Nanobody variants against a YdhG-like domain-containing protein

A tryptophan in a loop of the target, a YdhG-like domain-containing protein from Bacilli, sits at the centre of the site this nanobody covers. All structures and effects on binding here are computed predictions, presumably reasonable but not measured.

Target sequence: MADKRRENEEVNQFILKLPEDIQNIASALRKIILNSSQELQEEFKWSMPNYSYKGLVCYIQTAKSHVNLGFHRGNVLQEKDTNKLLQGSGKALRYIRVKKMEEVQPEAIASLIEEAVRLNEELSS

Starting nanobody: QLQLVESGGGLVQAGGSMRLSCAASRNGDIVIMGWHRQAPGKQRELVAKIFVGEKNYADSVKGRFTISRDNTKNTVYLQMNSLKVEDTAVYYCAAALVTRPSDYWGQGTQVTVSS

Modelled complex:
């Protein structure tokens, strides 16, 4: 399980206020993110959870009926998305839309997060 | 280095309108642009943002404020209508870049709404 000391308190409070089904999905995604890399820093910015390591990595954006796990370098990551989870047509941003807990794919998500971390490491060198 | 320059603030009567502008020194890899405000004695709060091609607003300004972006000028605007005294604050333009973990902030512009 993720180290509780890495959990941002504003994110804690944000998640506690979500409807139960959305809260469960957001909490599951948060755990996957924090366990995928010990280097990630969690912050509450722009009214949502944000995760960074030498640049932006991913964010959790909640809505009434779904949760998006978004990737700032999603266009590059899409080449490694063997499970075809990433959606979106913008220049860089892609996201995984989750409507039900059963749609959470922990291993595929962790793999994308790890790749995003590696990308930022390489670009910062 | 990204620089954000706000303009358009000032004094306005309640019920009035005001438009803020924020020019970015480059378009680059900006992923979020938007406005925050800080009223006296309060914490800075998000007012409006453009993110993933979508516009989002704080509940307190929804229906009264409109954010827009002109990518050809690297400029974001905040149109504020039906202003209330409670909207009095310093308004900050902010942007997030893909390549940086920290956000960039303008110097802020004062908006004062008198009754």
């Amino acid at each position: 399980m993720a180290d509780k000391r890495r959990e941002n308190e504003e994110v804690n409070q944000f998640i506690l206020k979500l409807p139960e089904d959305i809260q469960n999905i957001a909490s599951a995604l948060r755990k996957i993110i924090l366990n995928s890399s010990q280097e990630l820093q969690e912050e509450f910015k722009w009214s949502m959870p944000n995760y960074s390591y030498k640049g932006l990595v991913c964010y959790i954006q909640t809505a009434k009926s779904h949760v998006n796990l978004g990737f700032h370098r999603g266009n590059v990551l899409q080449e490694k998305d063997t499970n075809k989870l990433l959606q979106g047509s913008g220049k860089a941003l892609r996201y995984i839309r989750v409507k039900k807990m059963e749609e959470v794919q922990p291993e595929a998500i962790a793999s994308l997060i790890e790749e995003a971390v590696r990308l930022n490491e390489e670009l910062s060198s | 280095q990204l620089q954000l320059v706000e303009s358009g603030g000032g004094l306005v009567q309640a019920g009035g309108s005001m438009r803020l502008s924020c020019a970015a020194s480059r378009n680059g890899d900006i992923v979020i642009m938007g406005w925050h405000r800080q009223a006296p004695g309060k914490q800075r709060e998000l007012v409006a943002k453009i993110f993933v091609g979508e516009k989002n607003y704080a509940d307190s300004v929804k229906g009264r404020f409109t954010i827009s972006r002109d990518n050809t000028k690297n400029t974001v605007y905040l149109q504020m209508n039906s202003l209330k005294v409670e909207d009095t604050a310093v308004y900050y333009c902010a942007a997030a870049l893909v390549t940086r973990p920290s956000d960039y902030w303008g110097q802020g512009t004062q908006v004062t709404v008198s009754s």

Numbering is sequential along each chain and follows no antibody scheme. At the start, target Trp46 is surrounded by binder Ile32, His36, Leu46, Lys49, Ala94, Ala96 and Asp103. The binder's CDR2 lies against target Met48, Tyr59 and Leu93, while CDR3 makes backbone hydrogen bonds to target Lys45 and Leu56.

The p.Val31Leu+p.Ile32Leu variant's predicted engagement with the target fades sharply. In the starting CDR1, Val31 rests on target His72 and Leu93, and Ile32 on target Trp46. With two leucines, the nanobody cannot be placed reliably. This loop may need its beta-branched shapes, though neither swap can be blamed alone. The start remains the working design.

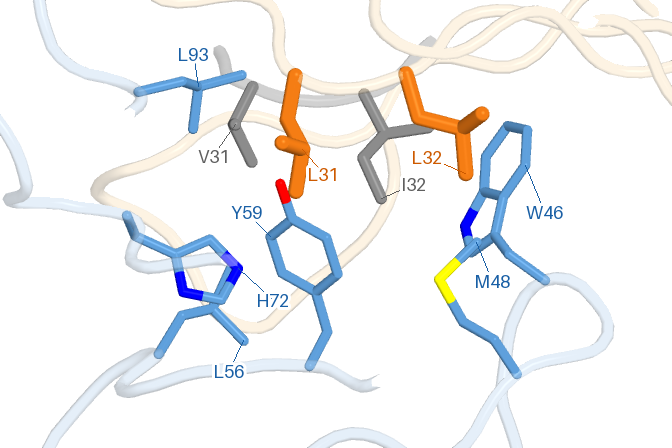
The p.Val31Leu+p.Ile32Leu swaps, with old side chains gray, new ones orange and target residues, including Trp46, His72 and Leu93, blue. Dashes in these pictures mark polar contacts in a single prediction; only those that persist from model to model count as bonds in the text.

Under p.Ile32Trp, the interface is predicted to become much weaker. Isoleucine fits against target Trp46, whereas the variant yields no trustworthy binding geometry. An indole is plausibly too bulky here, and Ile32 stays.

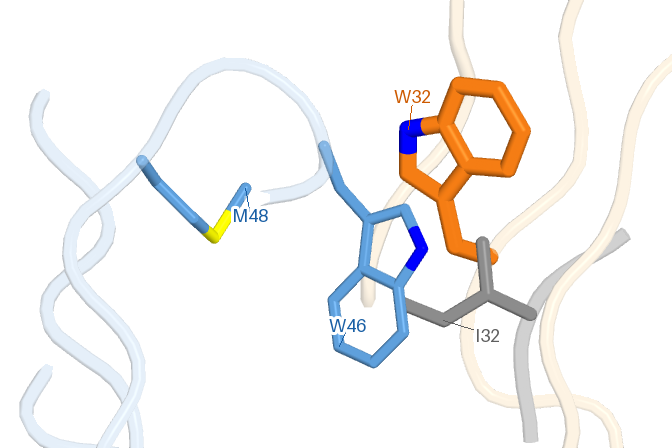
The p.Ile32Trp swap beside target Trp46 and Met48.

The p.Val52Asp mutant is expected to bind far more avidly than the working design. This CDR2 residue touches target Leu93 both before and after, so the contacts alone do not explain the gain. A polar side chain may suit the neighbouring target loop, Gly90 to Leu93, better than a hydrophobic one. Asp52 is carried forward.

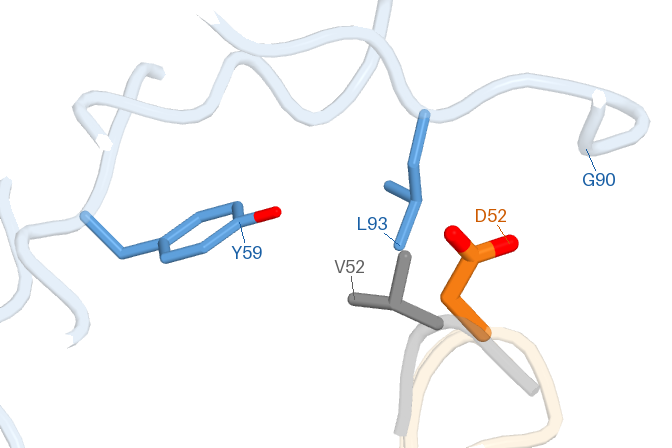
The p.Val52Asp swap with target Tyr59, Gly90 and Leu93.

The computed verdict on p.Asp52Lys+p.Leu97Gln is greatly reduced binding. Lys52 keeps the contact with target Leu93 and adds a hydrogen bond to target Gln61, but binder Val31 loses target His72. In CDR3, residue 97 only grazes target Leu56 in either form. The charge reversal is a reasonable suspect, although it is not tested alone. Both swaps are dropped.

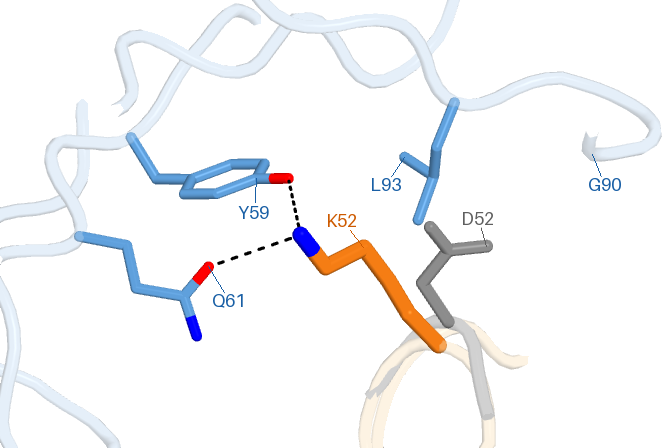
The p.Asp52Lys swap with target Tyr59, Gln61, Gly90 and Leu93.

The p.Thr99Ser+p.Pro101Val variant, as modelled, binds more strongly. In CDR3, Val101 retains proline's backbone hydrogen bond to target Lys45 and adds packing against target Ser52, Lys54 and Gly55. Binder residue 99 stays peripheral, and Val31 loses target His72. The new packing suggests that valine contributes more, but the gain belongs to the pair, and both enter the working design.

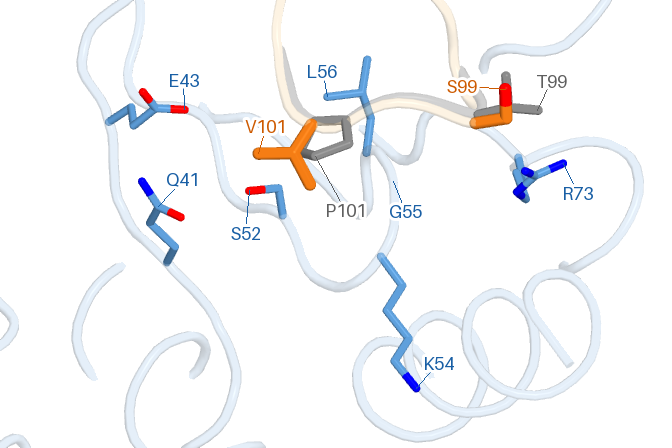
The p.Thr99Ser+p.Pro101Val swaps with target Ser52, Lys54, Gly55 and Arg73.

The p.Gly34Arg variant's modelled engagement falls steeply. Glycine at this CDR1 position hardly reaches target Trp46. Arginine lies against the ring, and binder Val31 and Phe51 now touch it too, but His36, Leu46 and Lys49 all lose their packing on it. The long side chain seems to disrupt the pocket around the tryptophan, so Gly34 stays.

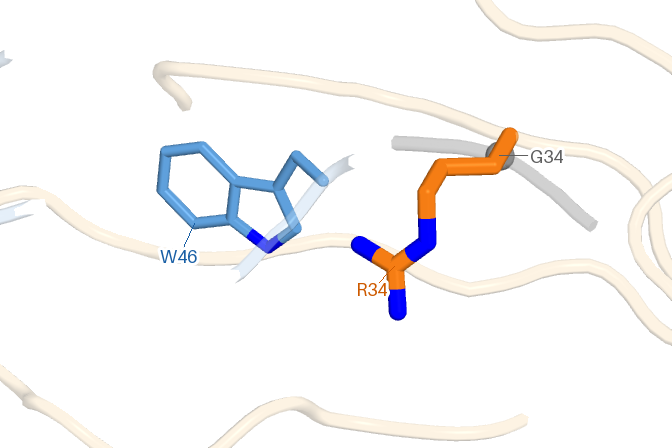
The p.Gly34Arg swap beside target Trp46.

Under p.Ala95Arg, the computed interface becomes much weaker. Both side chains at this CDR3 position merely brush target Trp46, yet binder Asp52 loses a hydrogen bond that it makes in the working design to the target Leu93 backbone. A large charged residue between the pocket's Ala94 and Ala96 may shift how the nanobody sits. Ala95 stays.

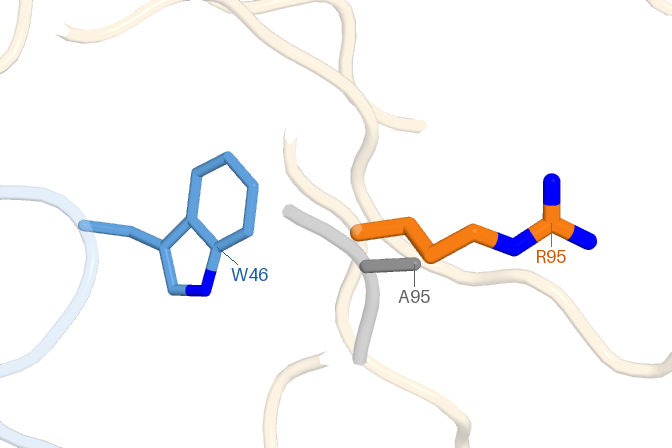
The p.Ala95Arg swap beside target Trp46.

The p.Asp52Gln mutant is expected to bind about as well as the working design. By now Asp52 contacts target Gly90 and Leu93 and hydrogen-bonds to the backbone of Lys91 and Leu93. Glutamine keeps only the Leu93 packing, which suggests that those bonds are dispensable when the replacement is polar and neutral. Asp52 is retained.

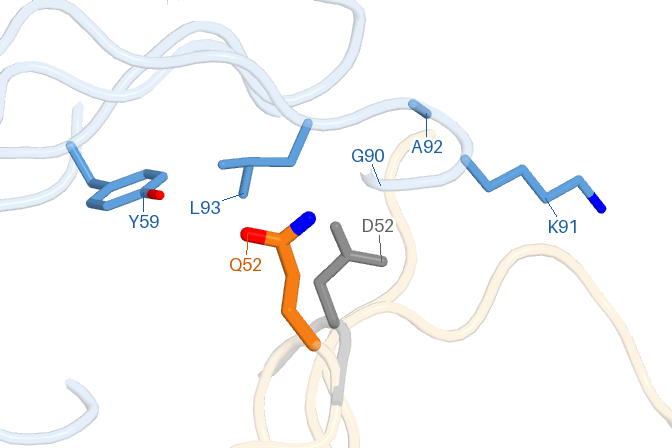
The p.Asp52Gln swap with target Tyr59 and Gly90 to Leu93.

The predicted verdict on p.Arg100Ser is essentially unchanged binding. Arginine and serine alike only skim target Gly55 and Leu56, so neither length nor charge appears to matter much at this CDR3 position. The swap is not kept.

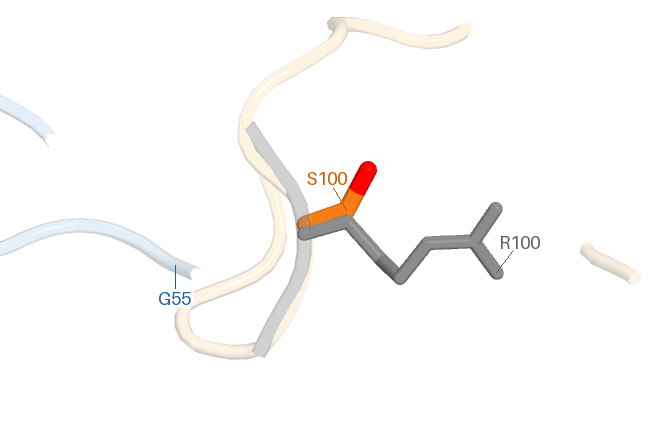
The p.Arg100Ser swap near target Gly55.

The p.Asp52Ile+p.Asp103Asn variant is predicted to bind far less strongly. Ile52 touches target Leu93 and Tyr95, but its side chain cannot hydrogen-bond to the loop. In CDR3, Asn103 keeps the hydrogen bond and packing with target Trp46 but, being neutral, gives up the salt bridge to target Lys45. Binder Phe51 also trades target His72 for Gln61, and Val101 loses target Lys54. Either swap could contribute, and neither is kept.

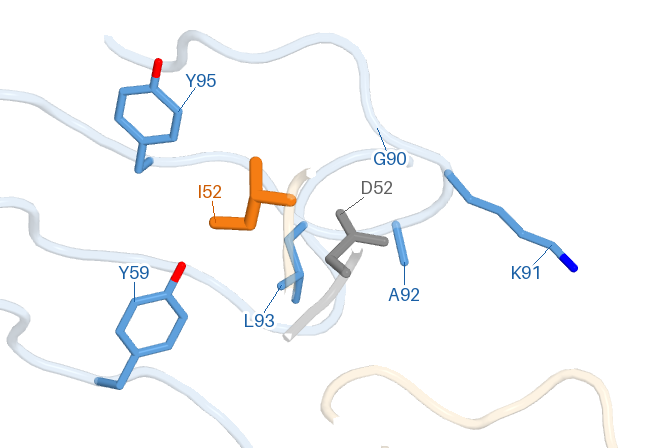
The p.Asp52Ile swap with target Gly90 to Leu93 and Tyr95.

With p.Asp52Ile alone, predicted engagement fades. Isoleucine holds only target Leu93, and binder Phe51 loses target His72. Glutamine sheds the same hydrogen bonds without penalty, so the likelier problem is a branched hydrophobic side chain, as with the original valine. The drop is smaller than for the preceding pair, implying that the charge on binder Asp103 matters too. Asp52 stays.

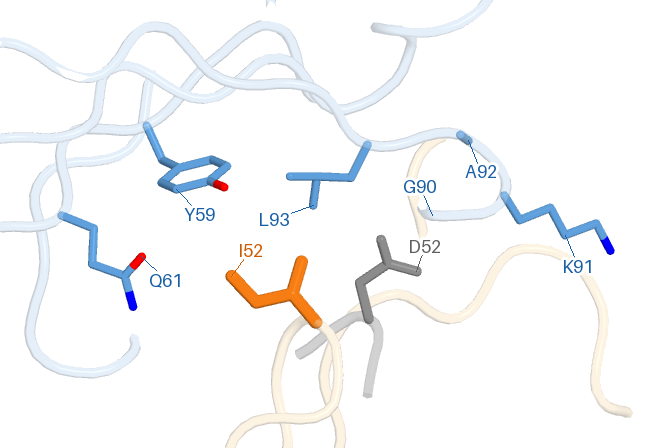
The p.Asp52Ile swap with target Tyr59, Gln61 and Gly90 to Leu93.

Under p.Asp52Glu+p.Val98Met, the modelled interface becomes neither clearly stronger nor weaker. Glu52 lies along target Gly90 to Leu93 and adds a hydrogen bond to the Ala92 backbone. In CDR3, Met98 preserves valine's backbone pairing with target Leu56 and its packing against His72 and Arg73, while binder Val101 loses target Gly55. The added contacts bring no net benefit, and the working design stands.

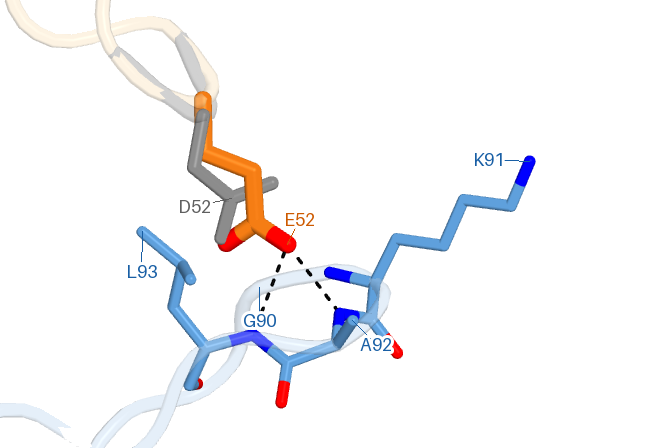
The p.Asp52Glu swap with target Gly90, Lys91, Ala92 and Leu93.

The p.Asp52Ser+p.Arg100Lys mutant is expected to bind much as the working design does. Ser52 touches only target Leu93, and Lys100 is as marginal to target Gly55 and Leu56 as arginine. This fits a tolerance for neutral polar residues at binder position 52. Neither swap is carried forward.

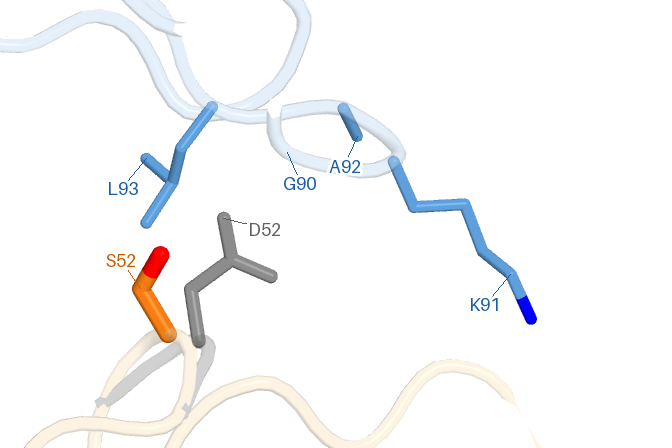
The p.Asp52Ser swap with target Gly90 to Leu93.

The computed verdict on p.Phe51Met is improved binding. In CDR2, phenylalanine contacts target Met48, Tyr59, His72 and Leu93, and methionine keeps all but His72. A flexible hydrophobic chain may settle into this patch more comfortably than a rigid ring. Met51 joins the working design.

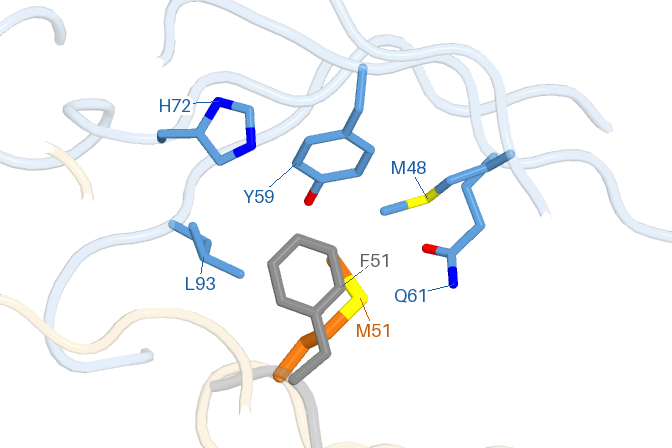
The p.Phe51Met swap with target Met48, Tyr59, His72 and Leu93.

The p.Ala96Val variant, as modelled, binds less strongly. Valine still meets target Trp46, but farther along CDR3, Val98 loses its backbone bond to target Leu56 and Val101 loses target Lys54. The extra bulk probably nudges the loop out of position. Ala96 stays.

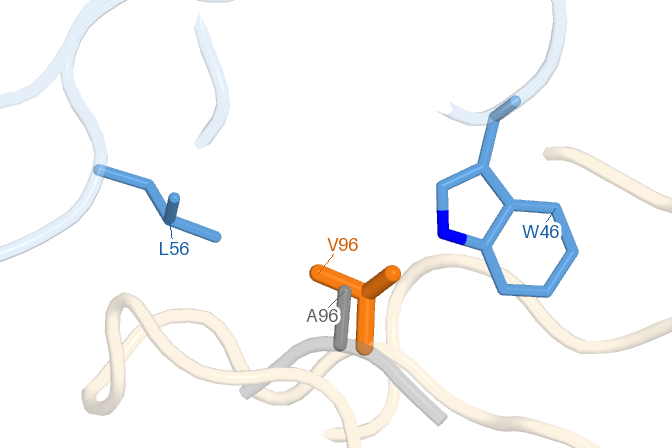
The p.Ala96Val swap with target Trp46 and Leu56.

The p.Arg100Tyr variant's predicted engagement remains about steady. Tyrosine, like arginine, scarcely reaches target Gly55 and Leu56. Binder Ser99 gains a hydrogen bond to target Arg73 without evident benefit, and Arg100 is retained.

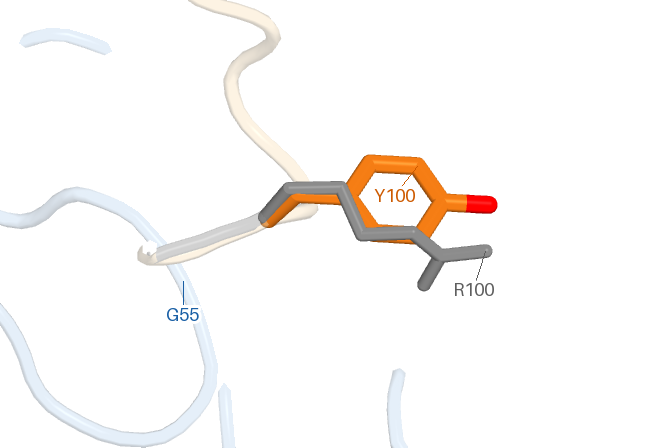
The p.Arg100Tyr swap near target Gly55.

The best design overall carries p.Phe51Met+p.Val52Asp+p.Thr99Ser+p.Pro101Val. It is predicted to bind far better than the start, with a confidently modelled interface in which Asp52 hydrogen-bonds to the backbone of target Lys91, Ala92 and Leu93.

Final nanobody: QLQLVESGGGLVQAGGSMRLSCAASRNGDIVIMGWHRQAPGKQRELVAKIMDGEKNYADSVKGRFTISRDNTKNTVYLQMNSLKVEDTAVYYCAAALVSRVSDYWGQGTQVTVSS

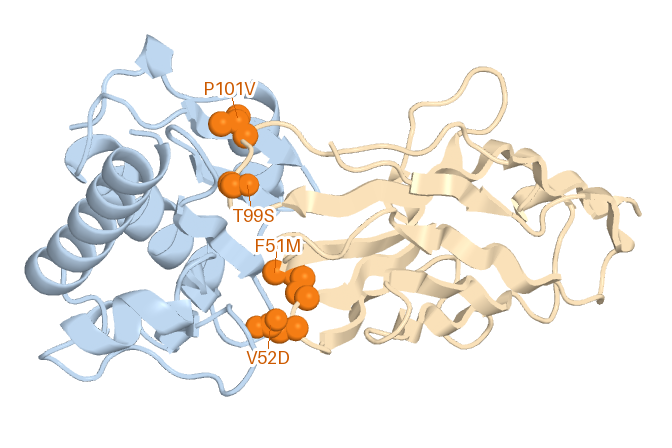
The whole final complex, with the target pale blue, the binder pale orange and side chains that differ from the start as orange spheres.

The predictions favor, above all, an undisturbed pocket for target Trp46, built from binder Ile32, His36, Leu46, Lys49, Ala94, Ala96 and Asp103. Lys49 hydrogen-bonds to the tryptophan's backbone, and an acidic residue at 103 both bonds to the tryptophan and pairs with target Lys45.

In CDR2, they favor flexible, hydrophobic methionine at 51 and an acidic or neutral polar residue at 52. Glutamine matches aspartate there, as do glutamate and serine within paired swaps. In CDR3, they favor keeping the backbone bond from residue 98 to target Leu56, along with Ser99 and Val101 as a pair, while position 100 accepts varied side chains.

The changes to avoid in the binder, by these predictions, are added bulk at 32, 34, 95 or 96, leucines at 31 and 32 together, and valine or isoleucine at 52. Lysine at 52 and loss of the charge at 103 also look unfavorable, though each is seen only alongside another swap.